Tuning an antibody Fv against a heavy metal-binding domain-containing protein

The starting design is an antibody Fv bound across a helix and several strands of a heavy metal-binding domain-containing protein from Pseudomonadota. All structures and binding effects here are computed predictions, not measurements.

Target: MNIITADTLPNNMRIKEIHGIIETTYPIEISKKGFIRGLVERNKNEHQEAYDNFVNSAKELGNGNTIYGVKISTAIGSFSNGTYLYITYYGTIATTEIIE

Starting Fv: VH: EVQLLESGGDLIQPGGSLRLSCAASGVTLSNFPTSWVRQAPGKGLEWVSIIDIKGKTAYADSVKGRFTISRDNSKNTLYLQMHSLRAEDTAVYYCARSLSAFYFDVWGKGTTVTVSS VL: DIVMTQSPSFLSASVGDRVTITCRASQGIFNFLAWYQQKPGKAPKLLIQAASRLQSGVPSRFSGSGSGTEFTLTISSLQPEDFATYYCQQSATDPTTFGQGTKVEIK

Backbone model:
Amino acid sequence: MNIITADTLPNNMRIKEIHGIIETTYPIEISKKGFIRGLVERNKNEHQEAYDNFVNSAKELGNGNTIYGVKISTAIGSFSNGTYLYITYYGTIATTEIIE
Amino acid sequence: EVQLLESGGDLIQPGGSLRLSCAASGVTLSNFPTSWVRQAPGKGLEWVSIIDIKGKTAYADSVKGRFTISRDNSKNTLYLQMHSLRAEDTAVYYCARSLSAFYFDVWGKGTTVTVSS
Amino acid sequence: DIVMTQSPSFLSASVGDRVTITCRASQGIFNFLAWYQQKPGKAPKLLIQAASRLQSGVPSRFSGSGSGTEFTLTISSLQPEDFATYYCQQSATDPTTFGQGTKVEIK
Repeated sequence: MNIITADTLPNNMRIKEIHGIIETTYPIEISKKGFIRGLVERNKNEHQEAYDNFVNSAKELGNGNTIYGVKISTAIGSFSNGTYLYITYYGTIATTEIIE
Repeated sequence: EVQLLESGGDLIQPGGSLRLSCAASGVTLSNFPTSWVRQAPGKGLEWVSIIDIKGKTAYADSVKGRFTISRDNSKNTLYLQMHSLRAEDTAVYYCARSLSAFYFDVWGKGTTVTVSS
Repeated sequence: DIVMTQSPSFLSASVGDRVTITCRASQGIFNFLAWYQQKPGKAPKLLIQAASRLQSGVPSRFSGSGSGTEFTLTISSLQPEDFATYYCQQSATDPTTFGQGTKVEIK
């Protein structure tokens, strides 16, 4: 599975078929209330979890070999029962081939 | 094709114990959050428990301390161990997978638990 | 917990009618709202996620809208196969919570 943030493919690749948009949001409870501890360490692990979820979802749902134009969005939501970090990955899933 | 198949539902007396199983095919369960969701007869849907890709678990207040969710990755199977069963636990229990947030895009057919004296 | 309240709990409509079901959250949930269809004796089926994003294979007569605390499922032209119970669900937090359901009968 090729994962590319660029909005266009390299010149040695072409699109055979576009399968649509893939988007996953990975919610992480970061505090019920009080001190936010280990932001650097949690931030690192949380992004990997969200990325793994996105890649796993793409492999299962898509019959493509490439996701291009990948974007990442984060948001924090405060609720009566806790504070959540939402990490969203999205991109275009496609089947591509190497030219030459 | 992703399929989830629940089993282990039974008729049991209050205070009893059961273990539900959810066998998965066409998907590796450890790659996604998976949940148990139940539906009492003639009633709506109630989320029961979740296990995430790291094995972190959460439970509805109504079942905390009585139910345990677990996953056996070698068998690609999700479990719900239930103890101290009550009449209000009577329901069809569904296994469900989410790809994004808590949106359940794949469901099993359900297994029926009846708690009755 | 975030309480989800659907209205109406029950409705009867004719084939071809436009049907609207509403869902209210007890606090803001942004667009973390799903709609499910459940036919008798079957598991629920995800129709819509993220308030308005239609799932693959779901007919285009289904649509969702809303954000924050107020959400709507619309069936633009009711078909006989749309006889079912519909549930909304907030997908922002654990515990994820469902509305009480709206039973739609074709008449």

Numbering is sequential along each chain. Binder residues carry VH or VL, and the rest are the target's. VH covers the helix from Glu49 to Glu60, while its CDR-H3 hydrogen-bonds to the strand backbone at Thr25. VL gathers around Phe79, Tyr84 and Tyr86.

1. We try phenylalanine in place of VL Thr93, which packs against Phe79 and Tyr84. This is predicted to weaken binding severely. No reliable pose emerges, perhaps because a ring needs more room than these two aromatics leave. The starting design remains the working design.

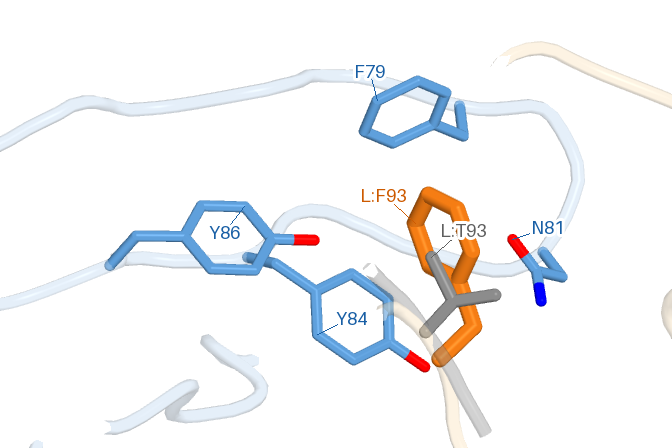
Phenylalanine in place of VL Thr93 near Phe79 and Tyr84, with the old side chain gray, the new one orange and target residues blue. Here and below, any dashes link polar atoms that lie close in one sampled model; the discussion ignores those that don't recur across predictions.

2. This step puts threonine in place of VH Ser100 and asparagine in place of VL Phe32. The serine touches Thr24 and hydrogen-bonds to the Thr25 backbone, while the ring rests on Thr25 and Tyr86. In the model, this binder falls far short of the working design and has no dependable pose. Crowding by the added methyl or loss of aromatic packing could be responsible.

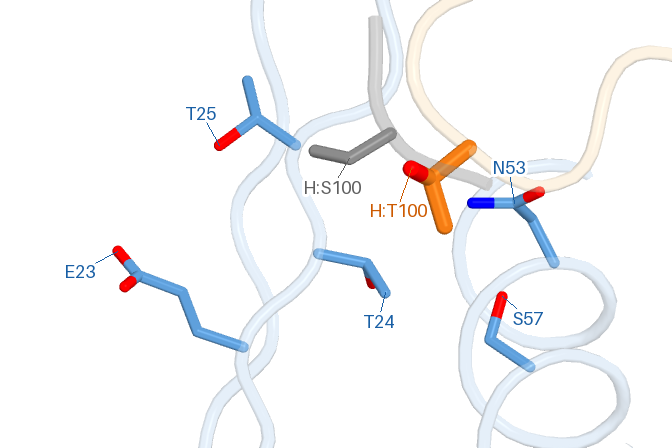
Threonine in place of VH Ser100, with Thr24 and Thr25.

3. Next come serine in place of VH Asn31, which packs on Asn56, and asparagine in place of VH Leu99, which packs on Ser57. Their backbones hydrogen-bond to Asn56 and Asn53, respectively. The prediction is badly impaired binding. With no trustworthy pose, I can only guess that smaller or more polar side chains cover the helix poorly.

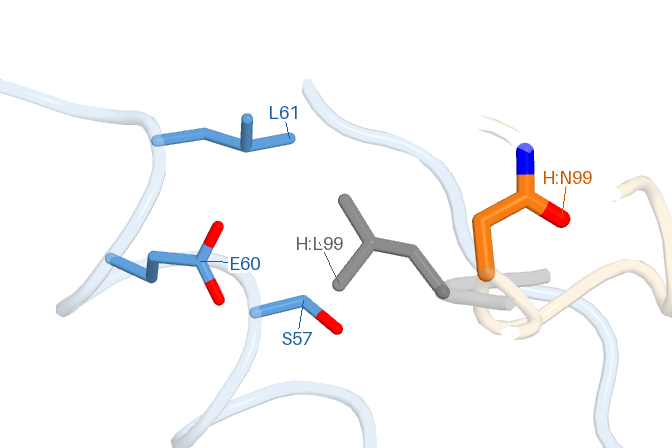
Asparagine in place of VH Leu99, laid onto the earlier pose beside Ser57 and Glu60.

4. We put valine in place of VH Pro33, which grazes Asn53, and tyrosine in place of VH Phe102, which packs on Pro27. This binder should bind more avidly than the working design. VH Val33 brushes Tyr26, and VH Tyr102 keeps a ring on Pro27, a generally favorable pairing. Such similar contacts don't explain the gain or show which substitution supplies it. Both carry forward.

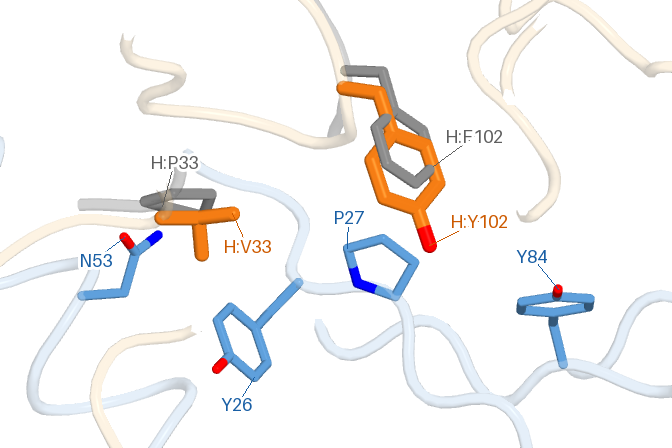
Valine in place of VH Pro33 and tyrosine in place of VH Phe102, with Tyr26, Pro27 and Asn53.

5. Now take isoleucine in place of VH Phe32, which lies on Asn56 and Glu60, and glutamate in place of VH Lys54, which touches Glu49. My read of the prediction is a large loss in affinity. No convincing pose forms. An acid near Glu49 plausibly repels it, and isoleucine may cover less of the helix than the ring does.

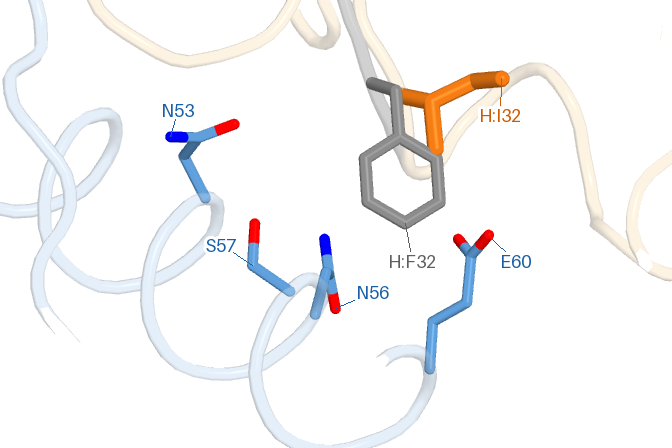
Isoleucine in place of VH Phe32, laid onto the earlier pose near Asn56 and Glu60.

6. This step has leucine in place of VH Tyr102, which sits on Pro27, and tryptophan in place of VL Phe30, which sits on Gly77 and Phe79. The pair sharply weakens predicted binding. Both keep those contacts, with the leucine also reaching Thr25 and the tryptophan Tyr86. However, VH Ser100 and VH Ala101 lose their hydrogen bonds to Thr25, and the VH Leu99 backbone switches from Asn53 to Ser57. CDR-H3 appears to slip, and extra packing apparently cannot replace its bonds to the strand.

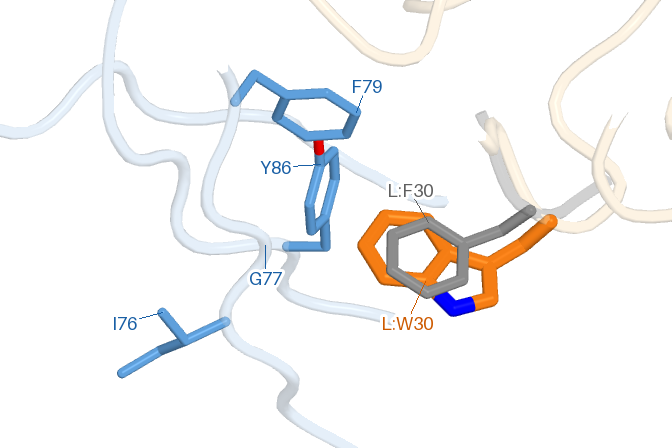
Tryptophan in place of VL Phe30, with Gly77, Phe79 and Tyr86.

7. We try histidine in place of VH Ser100, which contacts Thr24 and the Thr25 backbone, and valine in place of VH Tyr102, the ring on Pro27. The modelled binder greatly underperforms the working design and finds no reliable pose. Histidine may be too bulky beside the strand, or valine too short to cover Pro27.

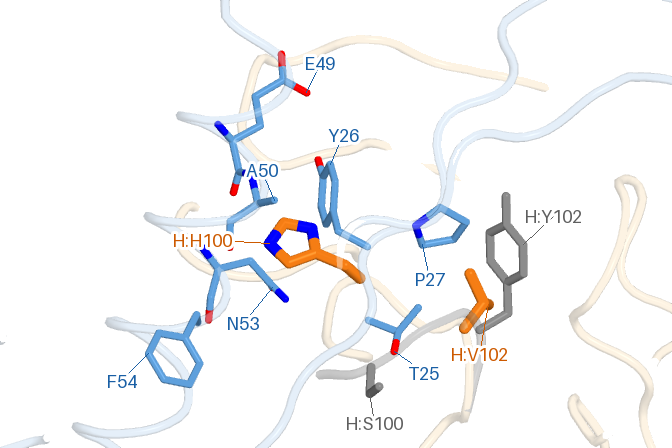
Histidine in place of VH Ser100 and valine in place of VH Tyr102, laid onto the earlier pose by Thr25, Tyr26 and Pro27.

8. Next is glycine in place of VH Lys54, which packs against Glu49. The model reports improved binding. The glycine only skims Tyr26 and Glu49, and VH Phe32 loses its contact with Glu60, so contacts don't account for the gain. Possibly CDR-H2 settles more easily with a flexible residue and no long side chain to immobilize. VH Gly54 joins the working design.

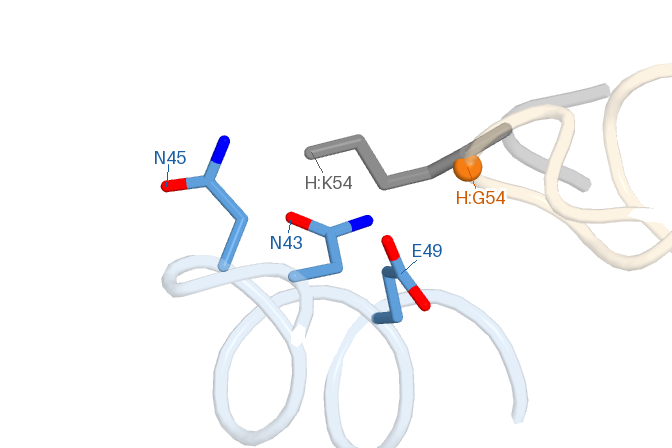
Glycine in place of VH Lys54, with Asn45 and Glu49.

9. We put histidine in place of VH Leu99, which packs on Ser57 and bonds to Asn53 through its backbone. This binder should bind about as avidly as the working design. The backbone bond survives, and VH Phe32 picks up the Ser57 contact that the histidine gives up, which may explain the tie. We keep the leucine.

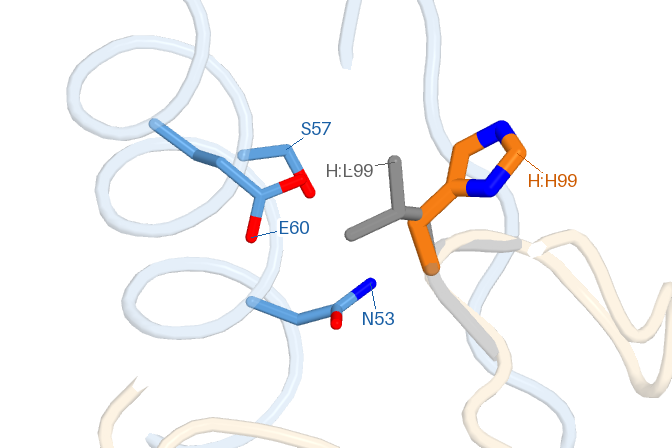
Histidine in place of VH Leu99, with Asn53 and Ser57.

10. Consider phenylalanine in place of VL Gln27, which touches Phe79 and hydrogen-bonds to both the backbone and side chain of Ser80. I read the prediction as probably no real difference. The ring packs on Phe79 and Ser80, while VL Phe30 leaves Gly77. New packing seems to offset the lost bonds, and the glutamine stays.

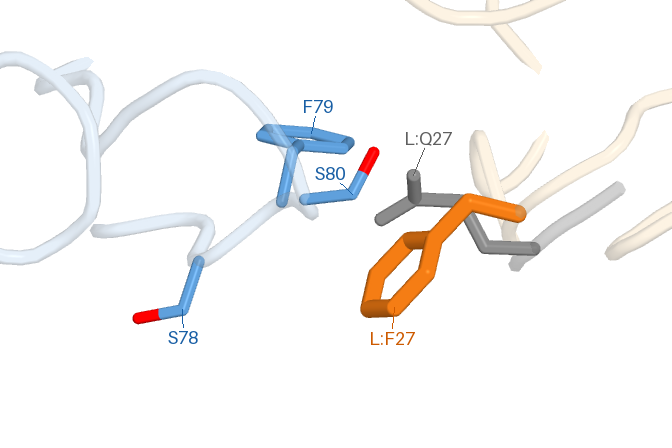
Phenylalanine in place of VL Gln27, with Phe79 and Ser80.

11. This step pairs arginine in place of VL Gly28, which grazes Phe79, with isoleucine in place of VL Phe32, which spans Thr25 and Tyr86. Together they weaken predicted binding. The arginine also just grazes Phe79, and the isoleucine holds Tyr86 but misses Thr25, although VH Ser100 regains contact with Thr24. As in step 2, the ring's reach may be what is missing, but neither step isolates it.

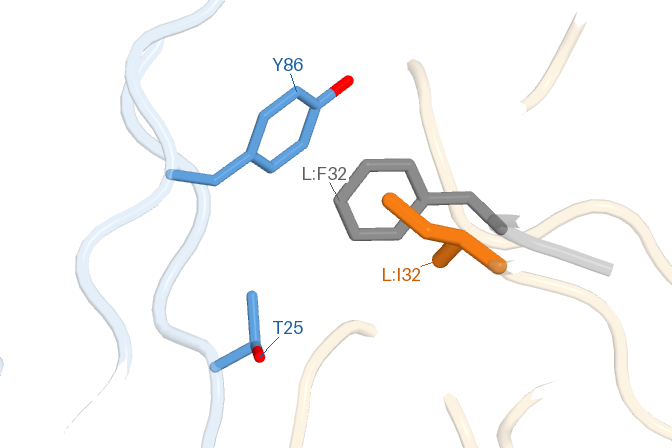
Isoleucine in place of VL Phe32, with Thr25 and Tyr86.

12. We combine isoleucine in place of VL Phe32, the ring on Thr25 and Tyr86, with tyrosine in place of VL Thr93. That threonine now nestles among Phe79, Asn81 and Tyr84 and hydrogen-bonds to Asn81. The computed binder trails the working design badly, with no credible pose. I suspect mainly the tyrosine, since the isoleucine still allows a pose in step 11, whereas a ring at VL 93 alone disrupts it in step 1.

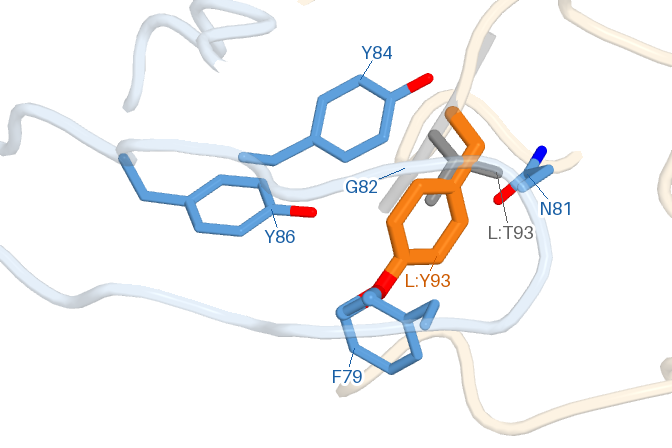
Tyrosine in place of VL Thr93, with Phe79, Asn81 and Tyr84.

13. Now we have histidine in place of VH Leu99, which contacts Asn53 and Ser57, and leucine in place of VH Ser100, which hydrogen-bonds to the Thr25 backbone. The model gives severely impaired binding and no dependable pose. Histidine alone is neutral in step 9, which points to the new leucine. Like the threonine and histidine tried at VH 100, it is larger than serine and may crowd the strand.

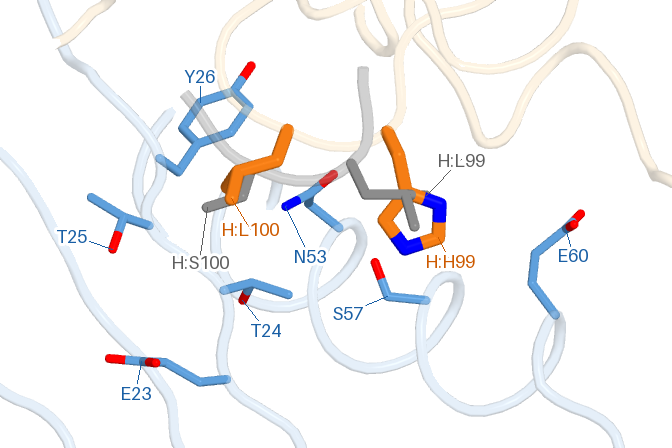
Histidine in place of VH Leu99 and leucine in place of VH Ser100, with Thr25, Asn53 and Ser57.

14. We try serine in place of VH Ala58, which has no lasting target contact, and threonine in place of VL Asp94. The aspartate lies near Glu29, and its backbone bonds to Asn81 and Tyr84. This binder is expected to bind more avidly than the working design. The threonine keeps both bonds, adds another to Tyr84 and removes a charge that would repel Glu29. That is the likelier explanation, as the serine still makes no steady contact, though neither is tested alone. Both carry forward.

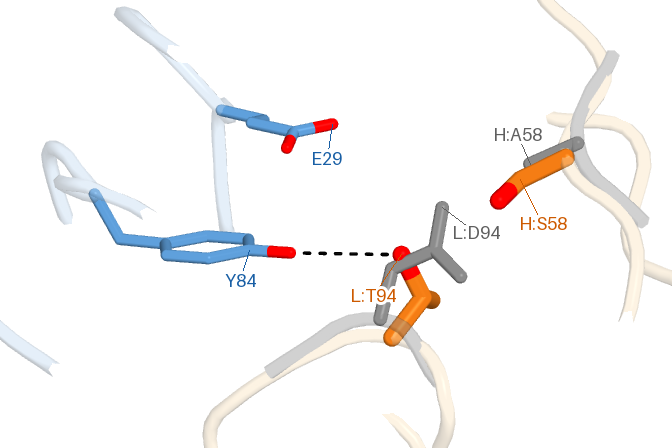
Threonine in place of VL Asp94 and serine in place of VH Ala58, with Glu29 and Tyr84.

15. On this background we revisit histidine in place of VH Leu99, which still contacts Asn53 and Ser57. My read is probably no real change in predicted affinity. The histidine preserves both the backbone bond and the packing, so it seems to do the same job. The leucine stays.

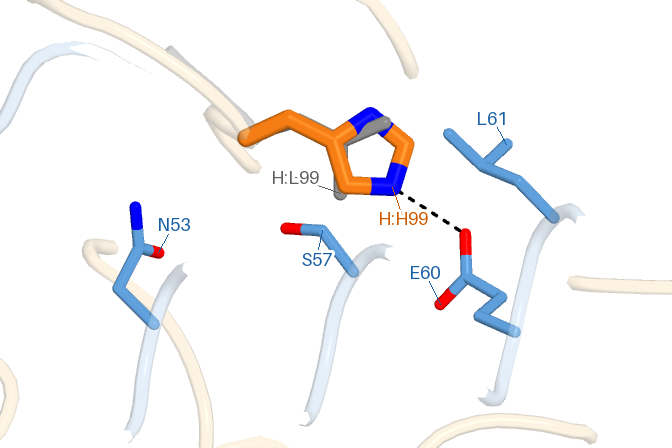
Histidine in place of VH Leu99, with Asn53, Ser57 and Glu60.

The best design overall comes from step 14 and carries VH Val33, VH Gly54, VH Ser58, VH Tyr102 and VL Thr94. It has a confidently modelled interface and is predicted to bind far better than the start.

Final Fv: VH: EVQLLESGGDLIQPGGSLRLSCAASGVTLSNFVTSWVRQAPGKGLEWVSIIDIGGKTSYADSVKGRFTISRDNSKNTLYLQMHSLRAEDTAVYYCARSLSAYYFDVWGKGTTVTVSS VL: DIVMTQSPSFLSASVGDRVTITCRASQGIFNFLAWYQQKPGKAPKLLIQAASRLQSGVPSRFSGSGSGTEFTLTISSLQPEDFATYYCQQSATTPTTFGQGTKVEIK

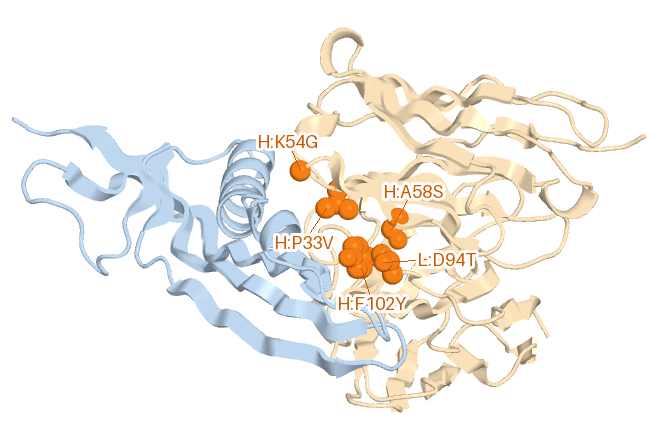
The final complex, with the target pale blue, the binder pale orange and side chains that differ from the start as orange spheres.

So what does this target want? The predictions favor a CDR-H3 held against Thr25 by a small serine at VH 100 and the backbone of VH Ala101, with an aromatic at VH 102 over Pro27. On the helix, they favor keeping VH Asn31 and VH Phe32, with leucine or histidine at VH 99 and glycine at VH 54. Salt bridges from VH Arg97 to Glu60 and VL Arg53 to Glu23 appear in both the starting and final designs, though neither is probed.

Around Phe79, Tyr84 and Tyr86, the predictions favor phenylalanines at VL 30 and VL 32, a compact threonine at VL 93 and an uncharged hydrogen-bonding residue at VL 94. VL 27 accepts glutamine or phenylalanine. They argue against rings at VL 93 and, less firmly because the evidence comes from paired substitutions, against bulk at VH 100, stripping out the interface aromatics, and acids facing Glu29 or Glu49.